# Editing a nanobody against CheY

Burying a greasy surface is favorable, but burying a charge without a partner is costly. The site considered here on CheY, a response regulator of bacterial chemotaxis, mixes both: nonpolar side chains on helices and a strand lie beside glutamates and lysines. A binder has to cover the former while accommodating the latter. All structures and changes in binding described here were computed, not measured.

Target sequence: MAKIMIIDDSLVARMSLKACIPKDAGHEIKEGNDGSVAIELYPTFQPDVTFMDLTMPGVDGMAALAEIRKLDPTARVIILTADIQTRTIERVMELGAFGLLKKPPVKDAVQAELNKALATEKQ

Starting nanobody: QVQLQESGGGLVQAGGSLRLSCAASGSIFGINRVGWYRQAPGKQRELVAVIEGGDINYADSVKGRFTISRDNAKNTVYLQMDSLRPEDTAVYYCNALKYGPSILFYWGQGTQVTVSS

Structure prediction before any mutation:
């Protein structure tokens, strides 16, 4: 049972990602449609895991990841992106991302990253 | 599940040397990319050195002083740090990437390196 935050400007993308998360595990899920929502929700919701789309209008996923990691150096943010260029991977790793999923995410990959994030001792 | 464990950190005087080791559980070192990052207090984590395929790359700040290597038989990645400076003080993290349906990130817990003047 965990608190999961899902941030993506696409409703369809958020629905698809939610469908990959086990419903019977009793997880509490909160959603946001841009990076500013993620930053605002983070300190009050205190998610155990955040799934963050990288490309969003306004505050994008890179900016939101950076701010969340400043607020909580142990934050576990899993980035979603359609483009896995080396420069992009390097930047999210420098910002302290916990993991990265290719879009469109597949159920097994989402579950593996979620389980890894929930089982791993925070640093 | 794969785990990375760093060792070899400590306190050293400027100009000194340290060798960091990163031991992996399982056979991770046939993986696409391994490297070292560091994070100083109040700063973002930054790349120090990386091996990807046959290519080795270093941050400009450590070129000529640091050497990354790997020993696949021991499932271990090393960072030899020579001519250490106070600005090298940081927690050093081992990292590995496996490409697949997702990009699997593996991070160690970190080892502290402190360089006194």
């Amino acid at each position: 049972m965990a608190k999961i935050m899902i941030i993506d400007d696409s409703l369809v993308a958020r629905m698809s990602l939610k469908a990959c998360i086990p419903k019977d595990a009793g997880h509490e899920i909160k959603e946001g449609n841009d990076g500013s929502v993620a930053i605002e929700l983070y300190p009050t919701f205190q998610p155990d895991v955040t799934f963050m789309d990288l490309t969003m209008p306004g505050v994008d996923g890179m900016a939101a990841l950076a701010e969340i990691r400043k607020l909580d150096p142990t934050a576990r943010v899993i980035i979603l992106t359609a483009d896995i260029q080396t420069r992009t991977i390097e930047r999210v790793m420098e910002l302290g991302a916990f993991g990265l999923l290719k879009k469109p995410p597949v159920k097994d990959a989402v579950q593996a990253e979620l389980n890894k994030a929930l089982a791993t001792e925070k640093q | 599940q794969v785990q990375l464990q760093e060792s070899g950190g400590g306190l050293v005087q400027a100009g000194g040397s340290l060798r960091l080791s990163c031991a992996a559980s399982g056979s991770i070192f046939g993986i696409n990319r391994v490297g070292w990052y560091r994070q100083a207090p109040g700063k973002q984590r930054e790349l120090v050195a990386v091996i990807e395929g046959g290519d080795i790359n270093y941050a400009d700040s450590v070129k000529g002083r640091f050497t990354i290597s790997r020993d696949n038989a021991k499932n271990t990645v090393y960072l030899q740090m020579d001519s250490l400076r106070p600005e090298d003080t940081a927690v050093y993290y081992c990292n590995a990437l496996k490409y697949g349906p997702s990009i699997l990130f593996y991070w160690g817990q970190g080892t502290q390196v402190t360089v006194s003047s």

Numbering is sequential along each chain, rather than by an antibody scheme. Target residues are labelled CheY, and all others belong to the nanobody.

In the starting model, CDR3 lay along a CheY strand, while Arg33 in CDR1 formed a salt bridge with CheY Glu90. Each mutant was built on the best design so far, called the baseline, and compared with it.

## 1. Two nonpolar CDR3 residues

Leu97Met + Phe105Tyr was predicted to impair binding, and the baseline stayed. Leu97 had rested on CheY Met93, and Phe105 had filled a patch including CheY Val92, Met93, Phe98 and Leu100. The mutant had no reliable pose. A hydroxyl may be awkward in such greasy surroundings, but either edit could have been responsible.

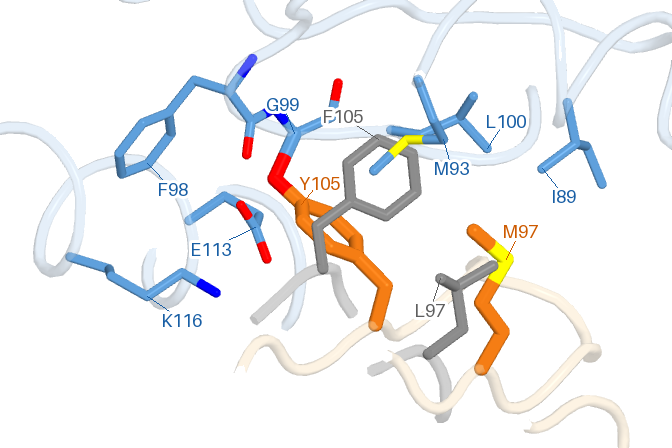
Phe105Tyr + Leu97Met near CheY Met93, Phe98 and Leu100, with old side chains gray, new ones orange and target residues blue. Each close-up shows one of several predicted models, with close polar atoms joined by dashes; the discussion ignores those that don't recur across predictions.

## 2. Charge in CDR1, a ring in CDR3

Predicted affinity fell with Arg33Glu + Tyr99Phe, so neither edit was kept. Tyr99 had only grazed CheY Ile89, whereas Arg33 had paired with CheY Glu90. Putting an acid opposite an acid plausibly caused repulsion, though the mutant's placement was too uncertain to show it.

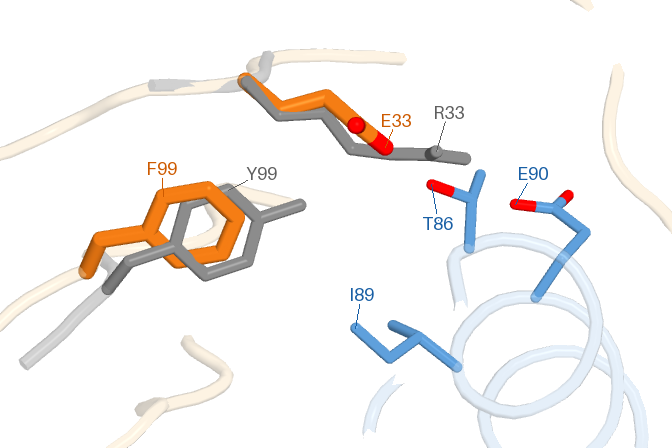
Arg33Glu + Tyr99Phe, overlaid on the earlier pose, near CheY Thr86, Ile89 and Glu90.

## 3. Neutral polar side chains

Arg33Asn + Ser102Gln + Phe105Thr ranked about level with the baseline, which was retained. Asn33 gave up the salt bridge, and Thr105 kept only packing on CheY Gly99 and a backbone hydrogen bond to CheY Lys116. However, Gln102 left CheY Leu101 to pack on CheY Ala109 and bond to the CheY Lys102 backbone. Framework residues Arg45 and Leu47 also gained hydrogen bonds, so new polar contacts may have offset the losses.

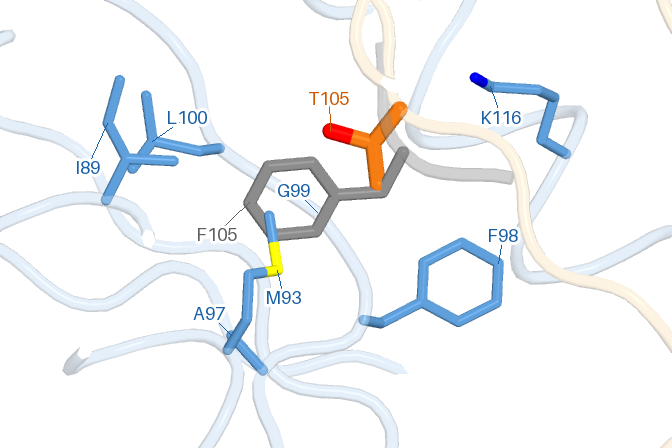
Phe105Thr among CheY Met93, Phe98, Gly99 and Leu100.

## 4. Redistributing bulk

Arg33Ser + Ser102Leu + Tyr106Trp was predicted to destabilize the complex and was dropped. It removed the arginine paired with CheY Glu90 and enlarged the residues beside CheY Leu101 and Lys116. With no dependable model of the complex, the cause remained unclear.

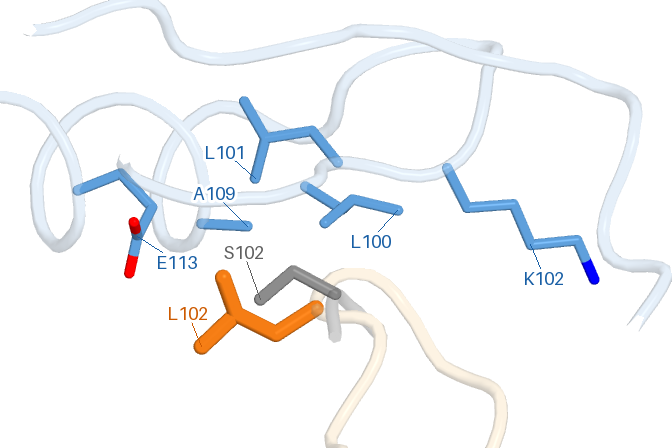
Ser102Leu near CheY Leu101, Ala109 and Glu113.

## 5. Larger rings and an acid

Ser102Phe + Phe105Trp + Tyr106Asp ranked worse, leaving the baseline unchanged. Tryptophan may have overfilled the patch around CheY Met93 and Phe98. Asp106 could in principle have paired with CheY Lys116, which Tyr106 had brushed, but no trustworthy pose emerged to support either idea.

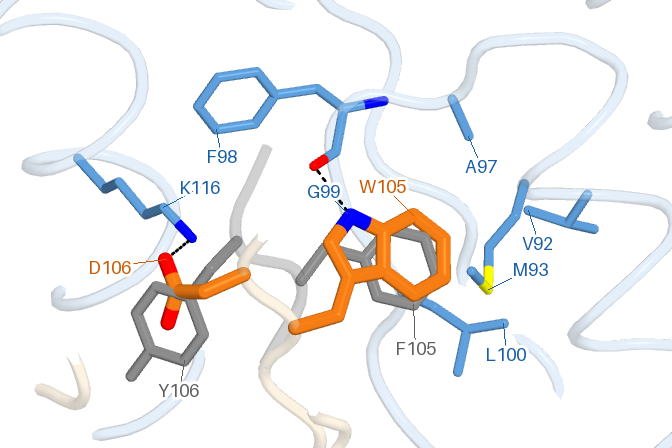
Phe105Trp + Tyr106Asp near CheY Met93, Phe98 and Lys116.

## 6. Along the target strand

Gly100Gln + Ile103Val left predicted affinity about the same and was not adopted. Gln100 lost glycine's backbone hydrogen bond to CheY Lys102. Val103 still packed on CheY Ile84 and Leu100, though without isoleucine's backbone bond to the latter. The interface apparently tolerated these losses.

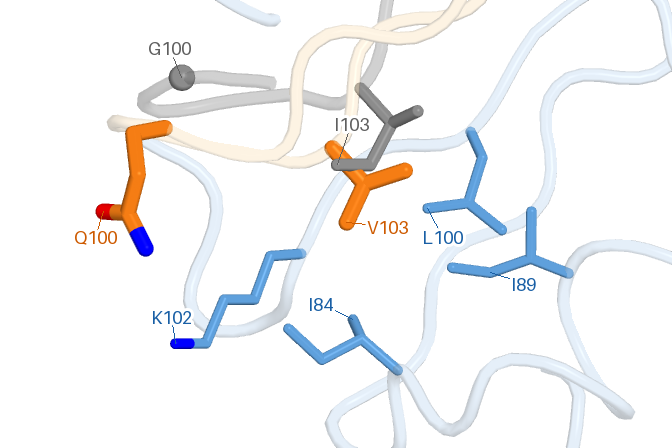
Ile103Val + Gly100Gln beside CheY Ile84, Leu100 and Lys102.

## 7. One smaller, one larger

Leu97Ala + Tyr99Trp was predicted to impair binding and was discarded. Alanine has less reach toward CheY Met93 than leucine, and tryptophan added bulk where tyrosine had skimmed CheY Ile89. The mutant could not be placed reliably, and the two effects could not be separated.

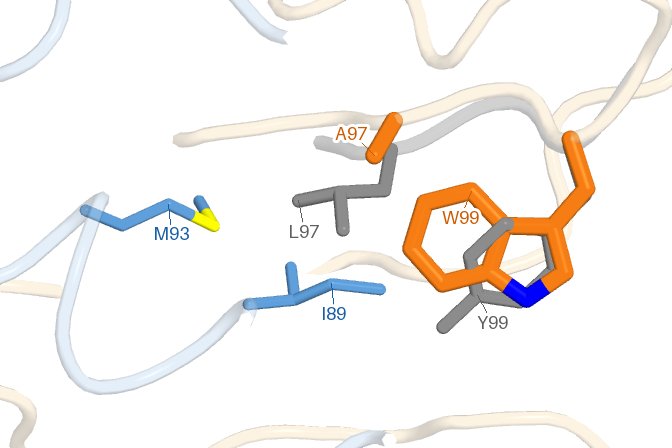
Tyr99Trp + Leu97Ala near CheY Ile89 and Met93.

## 8. Facing a charged helix

With Ser102Ala + Leu104Phe, predicted affinity rose sharply, and this mutant became the baseline. Leu104 had scarcely reached CheY Glu113, but Phe104 lay against CheY Ala112, Glu113 and Lys116. Ala102 moved from CheY Leu101 to CheY Ala109 and Glu113. Nearby, Phe105 gained CheY Ile89 and Tyr106 packed on CheY Lys116, while Gly100 lost its hydrogen bond and Tyr37 its packing on CheY Met93.

Glutamate and lysine carry their charges on hydrocarbon stems, against which a flat ring can rest. Together, the edits probably let CDR3 cover this helix more closely.

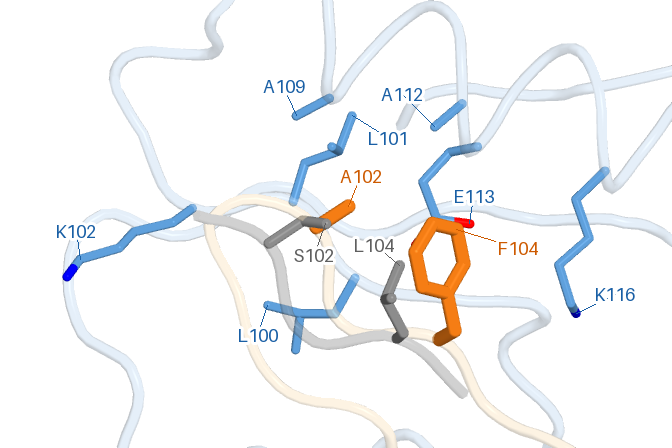
Ser102Ala + Leu104Phe near CheY Ala109, Ala112, Glu113 and Lys116.

## 9. Glycine and a branched side chain

Leu97Gly + Phe104Ile ranked far worse, so the baseline held. One edit removed the side chain on CheY Met93, and the other took the ring off CheY Ala112, Glu113 and Lys116. Weaker packing on both helices would be a plausible cause, though no credible pose was found.

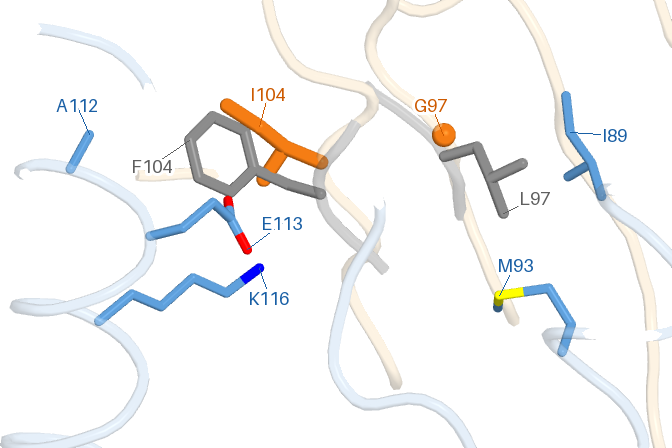
Phe104Ile + Leu97Gly near CheY Met93, Ala112, Glu113 and Lys116.

## 10. Two light contacts

Asn95Trp + Tyr99Arg was predicted to destabilize the complex severely and was set aside. These CDR3 residues had made only glancing contact with CheY Met93 and Ile89, respectively. Light contact does not guarantee spare room, and tryptophan may have crowded the base of the loop. The uncertain pose left this unconfirmed.

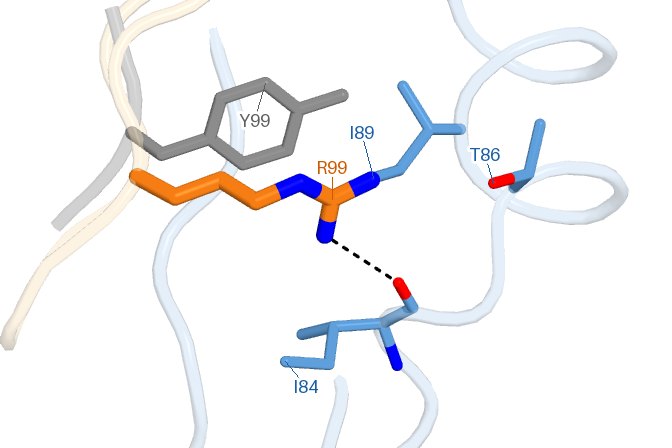
Tyr99Arg near CheY Ile84, Thr86 and Ile89.

## 11. Relocating a ring

Predicted affinity fell steeply for Leu97Phe + Phe104Val, and neither edit was carried forward. The mutant, which had no reliable pose, put a larger residue by CheY Met93 and a smaller one by CheY Glu113 and Lys116. Where a ring sits seemed to matter more than overall greasiness.

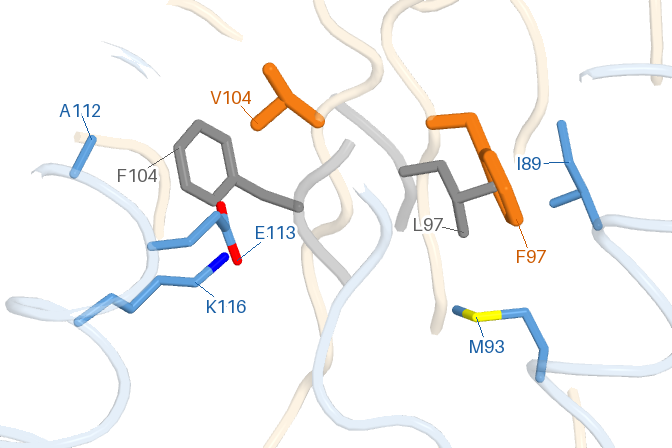
Phe104Val + Leu97Phe near CheY Met93, Glu113 and Lys116.

## 12. Polar groups at nonpolar contacts

Leu97Asn + Ile103Ser ranked far below the baseline and was dropped. Leu97 had packed on CheY Met93, and Ile103 had both packed on CheY Leu100 and bonded to its backbone. Small polar side chains would cover these surfaces poorly and pay to shed water, although the model was too uncertain to confirm that.

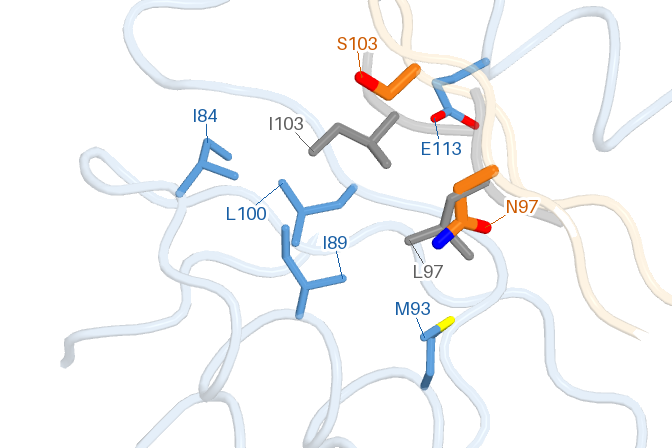
Ile103Ser + Leu97Asn, overlaid on the earlier pose, near CheY Met93 and Leu100.

## 13. One edit in each CDR

Phe29Ser + Asn57Arg + Tyr99Arg was predicted to improve binding, and all three edits entered the baseline. In CDR2, Asn57 had lacked a steady partner, but Arg57 formed a salt bridge with CheY Glu90. Arg99 lightly touched CheY Ile84, Thr86 and Ile89, while position 29 still made no steady contact. Framework Tyr37 and Leu47 gained contacts with CheY Glu94, and Tyr37 returned to CheY Met93.

The salt bridge was the likeliest contributor, though it was not tested alone. The tolerance of Arg99 here also cast suspicion on Trp95 in mutant 10.

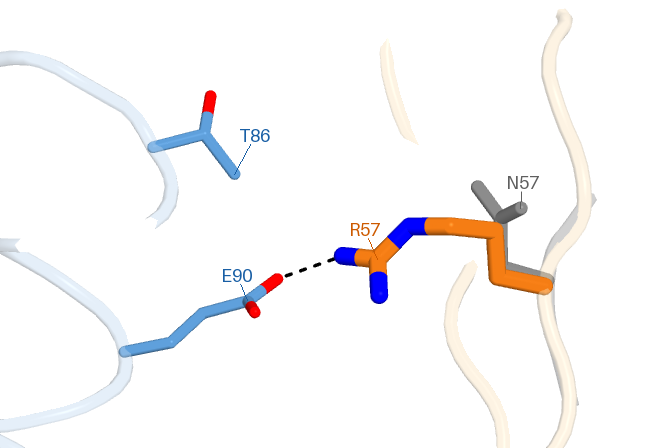
Asn57Arg near CheY Thr86 and Glu90.

## 14. Two shorter side chains

Arg33Ser + Leu97Val was predicted to stabilize the complex and became the next baseline. Ser33 made no steady contact, while Val97 packed on CheY Met93, which Leu97 had by then only grazed. Glu52 gained a hydrogen bond to CheY Thr86, and Arg99 gained one to the CheY Ile84 backbone.

Arg33Ser had also appeared in mutant 4, with different partners and before Arg57 was present. With Arg57 serving CheY Glu90, Arg33 may have become dispensable.

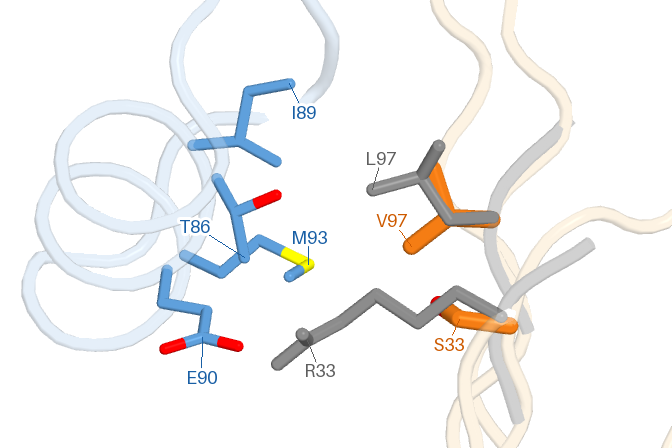
Leu97Val + Arg33Ser near CheY Thr86, Glu90 and Met93.

## 15. An extra carbon and a charge

Val97Ile + Phe105Arg ranked far worse, and the baseline was kept. Ile97 only modestly enlarged the residue on CheY Met93. Arg105 put a charge where a ring had covered CheY Ile89, Val92, Met93 and Phe98, making it the likelier cause, though no dependable pose was obtained.

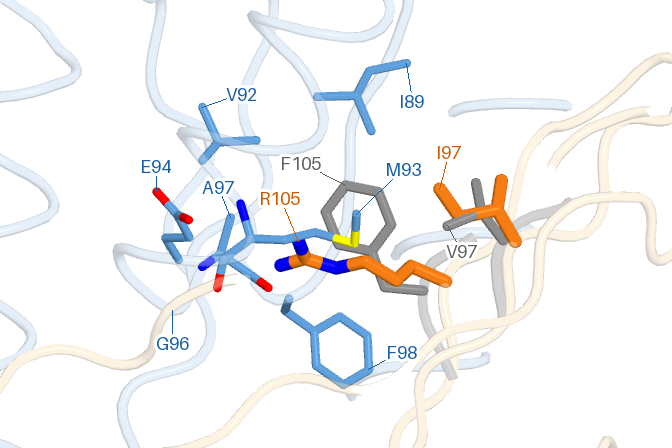
Phe105Arg + Val97Ile, overlaid on the earlier pose, near CheY Val92, Met93 and Phe98.

## 16. Small additions in CDR2 and CDR3

Predicted affinity fell with Val50Ile + Phe104Tyr, which was not retained. Ile50 packed on CheY Glu90 more fully than valine had, and Gly100 recovered its hydrogen bond. But Tyr104 only skimmed CheY Glu113, Ala102 left CheY Ala109 and Glu113, and Ile103 left CheY Ile84. The hydroxyl may have displaced the ring and its neighbors.

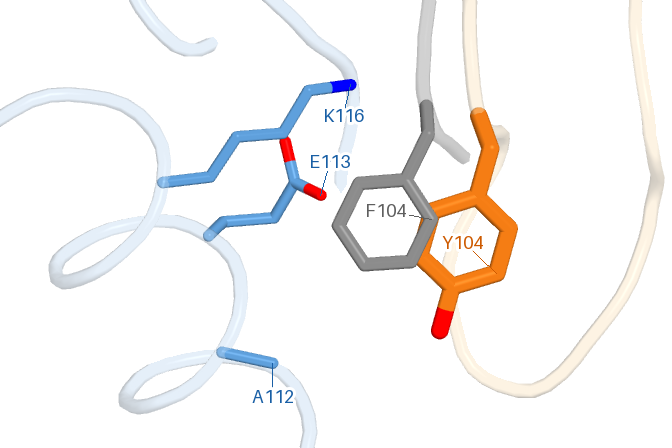
Phe104Tyr beside CheY Ala112, Glu113 and Lys116.

## 17. Acids and a threonine

Asn32Asp + Ile56Thr + Pro101Glu was predicted to impair binding, so the baseline stood. Positions 32 and 56 had no steady target contact before or after. Glu101 packed on CheY Val106 but lacked proline's backbone hydrogen bond with CheY Lys102. Losing proline's rigidity may have loosened the loop.

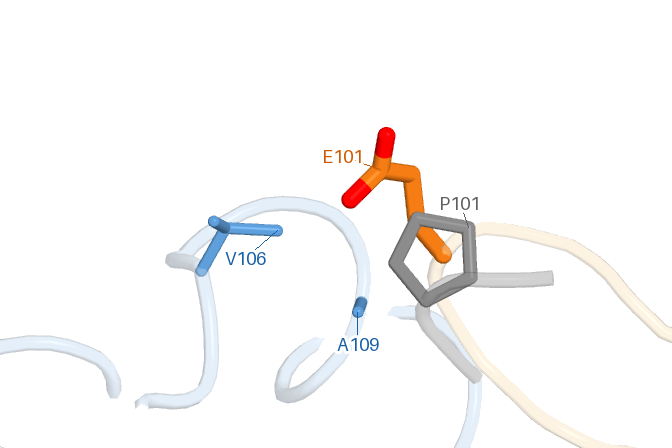
Pro101Glu near CheY Val106 and Ala109.

## The resulting design

Mutant 14 was the best overall, with a confidently modelled interface and much higher predicted affinity than the start. It carried Phe29Ser + Arg33Ser + Asn57Arg + Leu97Val + Tyr99Arg + Ser102Ala + Leu104Phe.

Final nanobody: QVQLQESGGGLVQAGGSLRLSCAASGSISGINSVGWYRQAPGKQRELVAVIEGGDIRYADSVKGRFTISRDNAKNTVYLQMDSLRPEDTAVYYCNAVKRGPAIFFYWGQGTQVTVSS

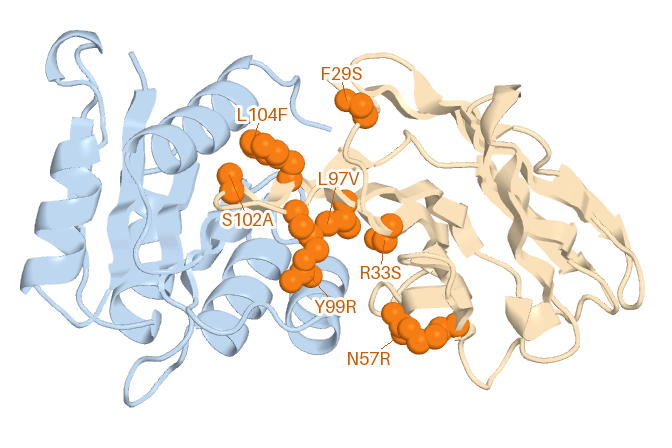
The whole final complex, with CheY pale blue, the nanobody pale orange and side chains that differ from the start as orange spheres.

## What this target wants from a binder

The predictions favored a largely nonpolar CDR3. Phe105 covered the patch around CheY Met93 and Phe98, Val97 and framework Tyr37 and Trp107 packed on CheY Met93, and Ile103 lay on CheY Ile84, Ile89 and Leu100. A small Ala102 with an aromatic Phe104 suited the helix from CheY Ala109 to Lys116. Around this core, the models favored backbone hydrogen bonds from Pro101 and Ile103 to the CheY strand, and a positive partner for CheY Glu90, here Arg57.

The predictions argued against replacing Phe104, putting larger or charged residues at 105, adding bulk at 95, and placing glycine, polar or aromatic residues at 97. Because every mutant combined edits, these remain inferences about single positions.